Biochemist: This site puts aromatic and aliphatic side chains next to carboxylates and arginines, so a binder has to cover greasy surface without stranding charges. The target is an HTH-type transcriptional regulator from Roseobacter litoralis, possibly just one domain of it.

The target sequence is MICVWRARSSVFMAPPYAQDTPAMDLSDFQFLRAIDFIEDNLTRDIPLAEMARAVDVPPQRLADGFAAETGCSIDSFRAERRVGIVQQLLRSAGRDMTTGQIAPKVGFADTAALDAVFRAHLGVSVNNYRAGRLG

The starting design, an 89-residue minibinder, is MDLEEIIKKFLEKLLNDDEPERKEGRLSRKHKPPFVDDYLEFRQKLKENGIPTTEAIQLIYEVAEKAAESDGGIDIEELLKLFIKKLKQ

Backbone model:
């Protein structure tokens, strides 16, 4: 997973007082809350402002801090997580589902939306991935 | 793996994760470690056991504070007990 970030060896070893780092960083608590919110709402395209209220962080700080922690935007992280779910479905309960049946279950409006994101992350369409073609 | 074991496994990773590696140039952070994946697995297991994920975040925060206060003196079994106690609120 290309957008994954881990906490340092101590979750709170780098408190704000230890350096002049600006408040644009997320605390480990705020970061995990953001991850949890994304996962709990994975099938919805939640506006940044709504997520920021749920995490109790200003929207700009949430967006900037999340990107700093993960190396990717919130939207990109969500897309990557959805792609992972599609990959899992294709190996299990969704093996016989069409792309049109899979898309809404994962939060995509239609097959075109799913394939666009799937290509962006894996280089192939869902059907080509299913057939074992690579990129 | 039962619930206590799942919780213990995650707490061990949380408290014993690697020191910051000698960082490379830019972009090296895009290949980041599996802590988020570990957390996602942890929360999925909690959900499978009927435990609200909102409470899991609060508990992780409380455990981290306890560990920071203890200067590494609190052991995993105490953290596990605290975690389980809070889950039963």

Structural biologist: All the structures and binding effects here come from computation, not measurement. Each mutant is compared with its parent, the best design up to that point.

Biochemist: Take P33D with L40K, both in the binder's second helix. P33 rests against target R6, and L40 against target E39 and R81. Which way does binding move?

Structural biologist: It is predicted to deteriorate, and the mutant has no reliable bound arrangement. Lysine may be a poor substitute for leucine so near target R81, but the aspartate could also be responsible.

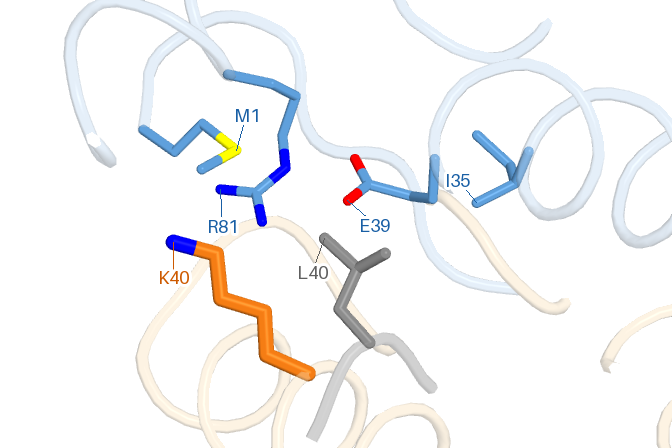
Binder L40K, laid onto the parent's pose near target I35, E39 and R81, with the old side chain gray, the new one orange and target residues blue. Throughout, dashed lines are the polar contacts of just the one model drawn; some don't hold up in repeat predictions, and the text doesn't count them.

Biochemist: In the same helix, consider V36M, D37S and K47N. V36 nestles against target W5, F31 and F77, D37 grazes target M1 and V4, and K47 pairs with target D40. Does this mutant bind worse?

Structural biologist: Yes, the prediction is worse, with no dependable placement. Methionine may be too long for that aromatic patch, and asparagine cannot keep the salt bridge.

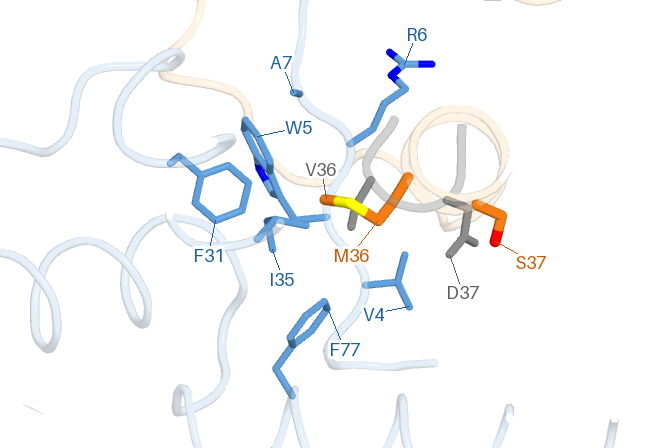
Binder V36M and D37S, with target W5, F31 and F77.

Biochemist: D18P and K32L are loop mutations. Binder D18 forms a salt bridge with target R6, which K32 only brushes. Are they worth pursuing?

Structural biologist: Not for binding, which is predicted to be about unchanged. Neither new residue keeps a lasting contact, and the binder shifts, losing the hydrogen bond from its T53 to target D36. The salt bridge to target R6 seems dispensable.

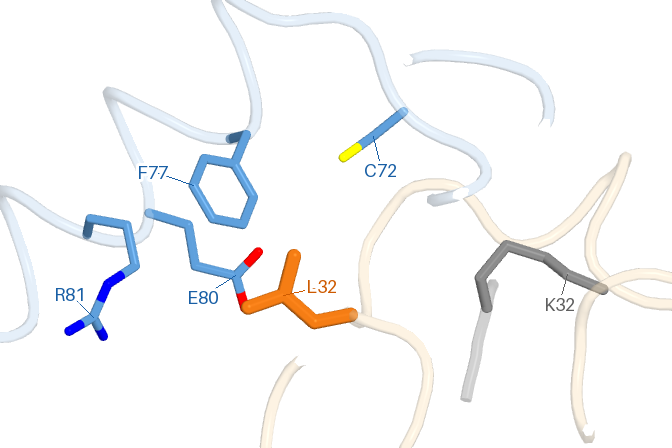
Binder K32L, with the parent laid onto the new pose, near target F77, E80 and R81.

Biochemist: Now D18E, E19A and R43L. Binder D18 pairs with target R6, and E19 has no regular partner. R43, in the second helix, forms salt bridges with target D36 and D40 and lies against target E39. Is this at least as good as the parent?

Structural biologist: No, it is predicted to fall short, and its position on the target is uncertain. Since losing binder D18 was tolerated, I suspect R43L, which leaves an acidic cluster without the arginine's charge.

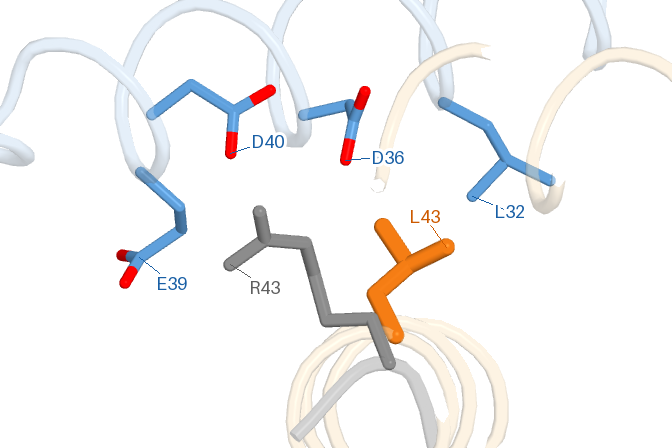
Binder R43L, laid onto the parent's pose, with target D36, E39 and D40.

Biochemist: What about K32M, F35L and Y61M? Binder K32 skims target R6, F35 in the second helix covers target R6, A7 and L32, and Y61 in the third meets target F29. Stronger or weaker?

Structural biologist: Neither; predicted binding is comparable. Binder M32 has no stable contact and L35 only grazes target R6, while M61 reaches target D28 as well as F29. The binder shifts, and its T53 loses the hydrogen bond to target D36. Gains and losses may cancel.

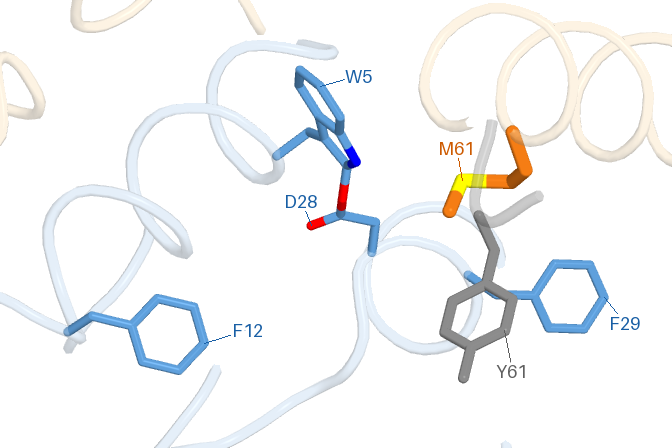
Binder Y61M, with target W5, F12, D28 and F29.

Biochemist: Consider Y39F alone. This tyrosine in the binder's second helix lies on target L32 and I35 and hydrogen-bonds to target D36. What is the direction of change?

Structural biologist: Sharply upward: predicted binding improves greatly, and this mutant becomes the parent. Phenylalanine keeps the contacts with target L32 and I35 and now packs against D36. The binder shifts, and its R43 also packs against that aspartate. Burying a hydroxyl costs hydration that a hydrogen bond doesn't always repay, so the plain ring probably suits this spot better.

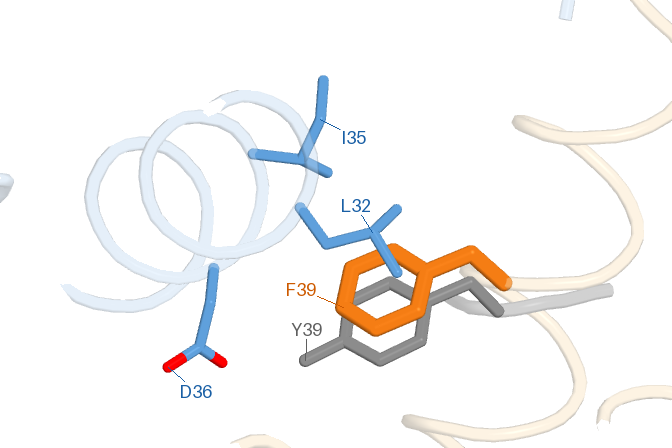
Binder Y39F, with target L32, I35 and D36.

Biochemist: F10P and L14K sit in the binder's first helix. F10 touches target L32, and L14 has no consistent contact. Is binding going to be worse?

Structural biologist: Yes, it is expected to be. The binder moves, and neither new residue engages the target. Proline removes the ring and tends to break helices, while lysine might disturb the binder's own packing.

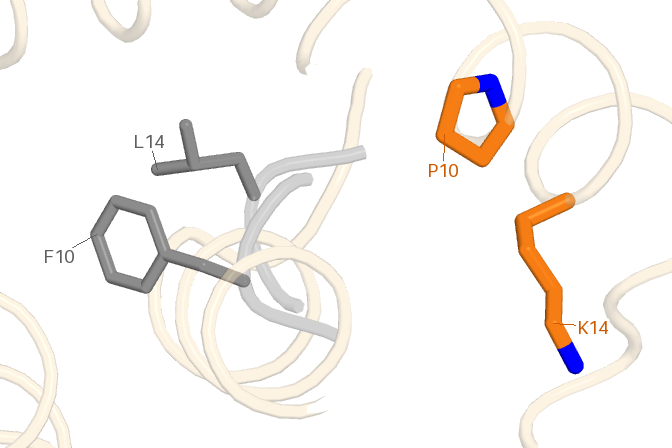
Binder F10P and L14K, with the parent laid onto the new pose and no target residue close enough to draw.

Biochemist: Take R43H with I57T. Binder R43 contacts target D36, E39 and D40, and I57, in the third helix, lies against target F29 and D36. Is that worth pursuing?

Structural biologist: No, it is predicted to bind far worse, with no trustworthy bound structure. Histidine is shorter and mostly uncharged, and threonine offers less nonpolar surface, so both the acidic and greasy contacts may suffer.

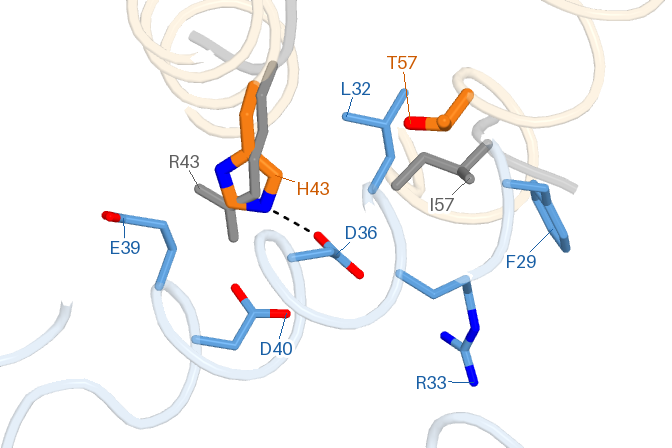
Binder R43H and I57T, with target F29, L32, D36, E39 and D40.

Biochemist: Now K23R with Y61M. Binder K23 is a loop residue with no regular partner, and in this parent Y61 contacts target D28, F29 and L32. Does the mutant at least match the parent?

Structural biologist: Yes, it is predicted to surpass it, and both mutations carry forward. The binder shifts, R23 still has no lasting contact, and M61 touches the same residues as the tyrosine. Flexible methionine may fit them more comfortably, but it also appeared in a mutant with no net gain, so it can't be credited alone.

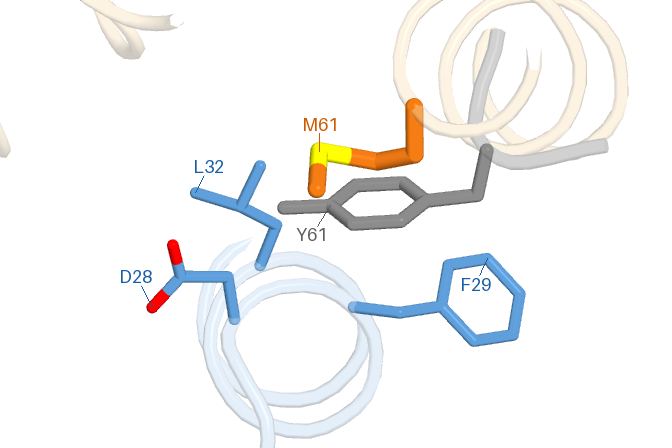
Binder Y61M, with target D28, F29 and L32.

Biochemist: Binder D17 and K32 are in loops, P33 is at the start of the second helix, and none now holds a consistent contact. Would D17V, K32T and P33K make a stronger or weaker binder?

Structural biologist: Stronger, by prediction, so this is the new parent. The binder shifts and its T32 brushes target W5, while V17 and K33 have no regular partners. Those contacts don't explain the gain.

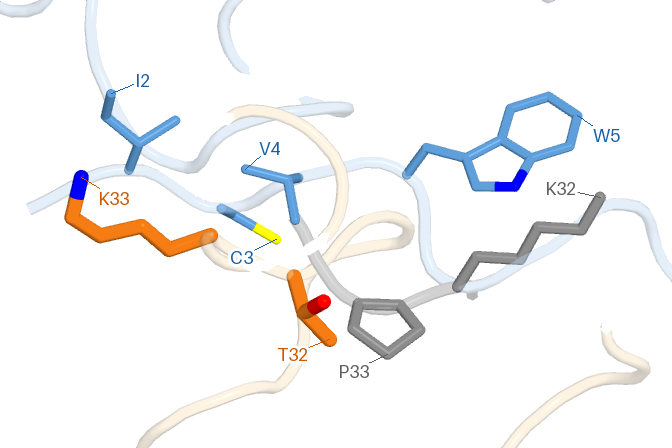
Binder K32T and P33K, with the parent laid onto the new pose, near target V4 and W5.

Biochemist: In that same stretch, take H31E, T32M and K33M. Binder H31 hydrogen-bonds to target E69, T32 grazes target W5, and K33 has no fixed partner. Where does binding go?

Structural biologist: Downward, in the prediction. The binder shifts and its E31 loses the hydrogen bond, while M32 and M33 only skim target F31 and W5, respectively. Repulsion between the new glutamate and target E69 is a plausible contributor.

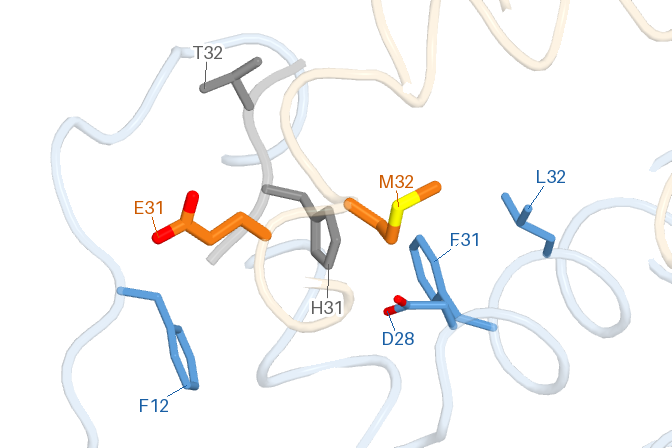
Binder T32M and H31E, with the parent laid onto the new pose, near target D28, F31 and L32.

Biochemist: Consider F35I, R43H and M61L. Binder F35 rests on target W5 and L32, and M61 on target F29 and L32. R43 contacts target D36, E39 and D40, including a hydrogen bond to the D36 backbone. Will this bind worse?

Structural biologist: Yes, far worse by prediction, and it has no convincing placement. Histidine again probably fails to replace the arginine's reach and charge, though either hydrophobic swap could add to the loss.

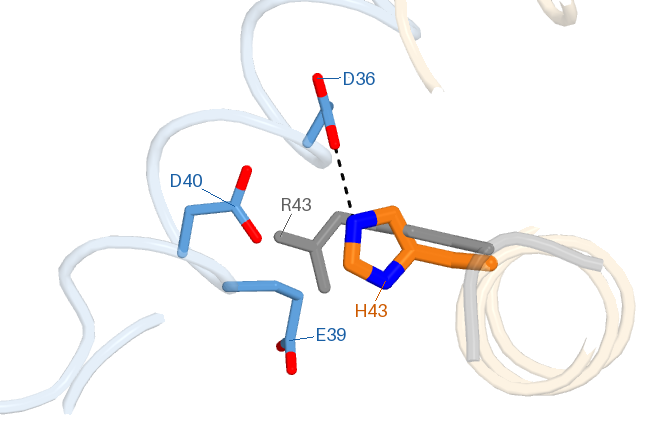
Binder R43H, with target D36, E39 and D40.

Biochemist: What of K33N, F35I and R43Y? Binder K33 has no regular contact, F35 covers target W5 and L32, and R43 bridges target D36 and D40. Is there anything to pursue?

Structural biologist: No, the expected binding is far worse, and the bound arrangement is unclear. Tyrosine can donate a hydrogen bond but cannot balance the acids. F35I is present again, so the cause remains ambiguous.

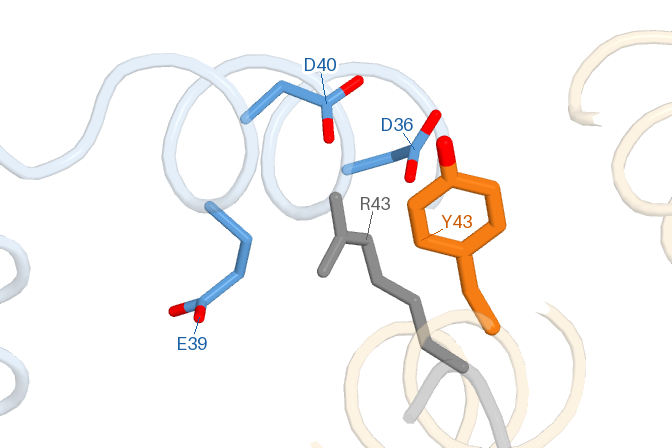
Binder R43Y, laid onto the parent's pose, with target D36, E39 and D40.

Biochemist: Take L14Y, K30E and R43A. Binder L14 and the loop residue K30 have no lasting contacts, while R43 pairs with target D36 and D40. Does this reach the parent's level?

Structural biologist: No, it is predicted to fall short. Binder Y14 packs against target W5 and D28 and hydrogen-bonds to the latter, E30 finds no partner, and A43 only grazes target D36. As the binder shifts, its D37 pairs with target R81 and its L40 meets target I35, but its K33 comes close to the like-charged R81. Binder F10 and M61 leave target L32, and I57 leaves target D36. The new contacts apparently don't repay these losses and the missing arginine.

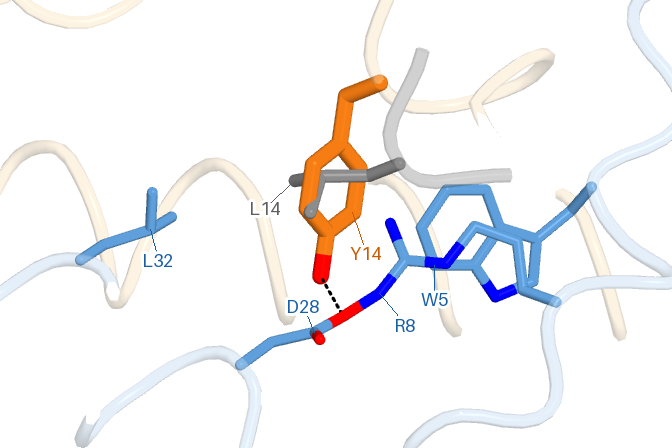
Binder L14Y, with target W5, R8, D28 and L32.

Biochemist: Now K33A, F35I and E65W. Of the old binder residues, only F35 holds the target, at W5 and L32; E65 is in the third helix. Is the result stronger or weaker?

Structural biologist: Weaker, as modelled. Binder I35 and W65 make no lasting contact, and A33 just brushes target R6. The binder shifts, and its I57 loses target L32. Isoleucine branches near the backbone and may fit poorly where the ring sat, even though leucine was tolerated in an earlier mutant.

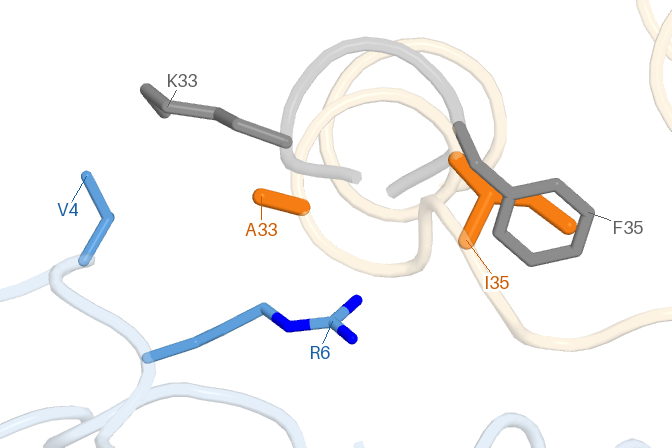
Binder F35I and K33A, with the parent laid onto the new pose, near target V4 and R6.

Biochemist: Consider L14A, F35T and E65D. Again F35, on target W5 and L32, is the only one with a consistent contact. Which way does binding move?

Structural biologist: Steeply downward, in the prediction, with the binder in a different orientation. Its A14 skims target F12 and M13, T35 grazes target V11, and D65 has no partner. Small, polar threonine probably cannot cover the ring's patch, and the other mutations could loosen the binder's helices.

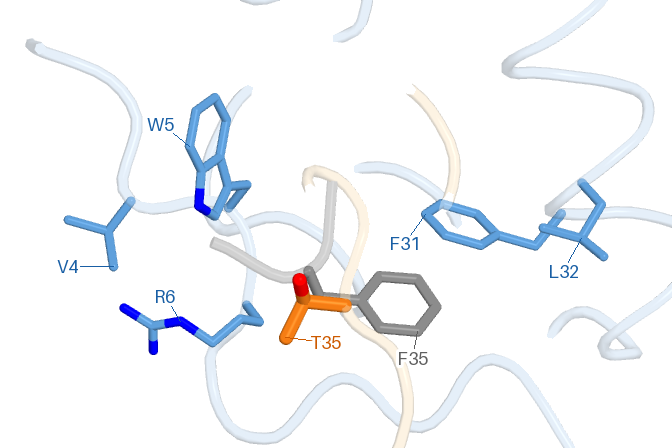
Binder F35T, with target W5, F31 and L32.

Biochemist: Which design comes out best overall?

Structural biologist: The one carrying D17V, K23R, K32T, P33K, Y39F and Y61M. It is predicted to bind far better than the start, with a confidently modelled interface.

Its sequence is MDLEEIIKKFLEKLLNVDEPERREGRLSRKHTKPFVDDFLEFRQKLKENGIPTTEAIQLIMEVAEKAAESDGGIDIEELLKLFIKKLKQ

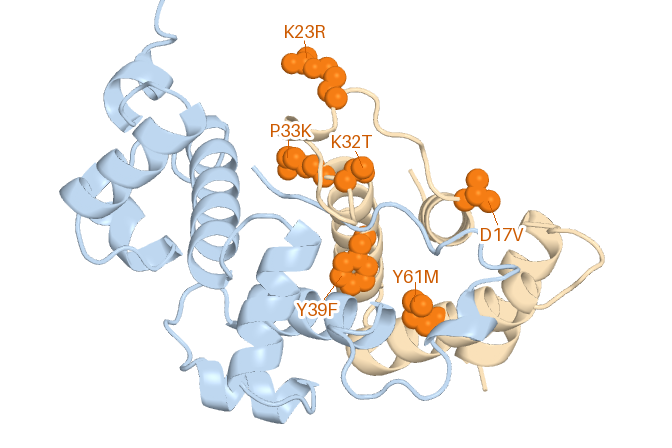
The whole final complex, with the target pale blue, the binder pale orange and side chains that differ from the start as orange spheres.

Biochemist: So what does this target want from a binder?

Structural biologist: The predictions favor a nonpolar face with positive charge beside it. Binder F10, F35, F39, I57 and M61 gather around target L32, with I57 and M61 also covering target F29. Compact binder V36 meets target F31 and F77, and L40 lies against target E39 and R81. The clearest preference is phenylalanine over tyrosine at binder position 39, the only mutation made alone.

For the acids, the predictions favor binder R43 against target D36 and D40, with K47 also pairing with D40. Binder T53 hydrogen-bonds to target D36, H31 to target E69, and R29 to the backbone of target T70.

Avoid replacing binder R43, since every mutant that does so is predicted to bind worse. Be wary too of isoleucine or threonine at binder position 35, proline at 10, glutamate at 31 and lysine at 40, although each of these warnings rests on mutants with several changes.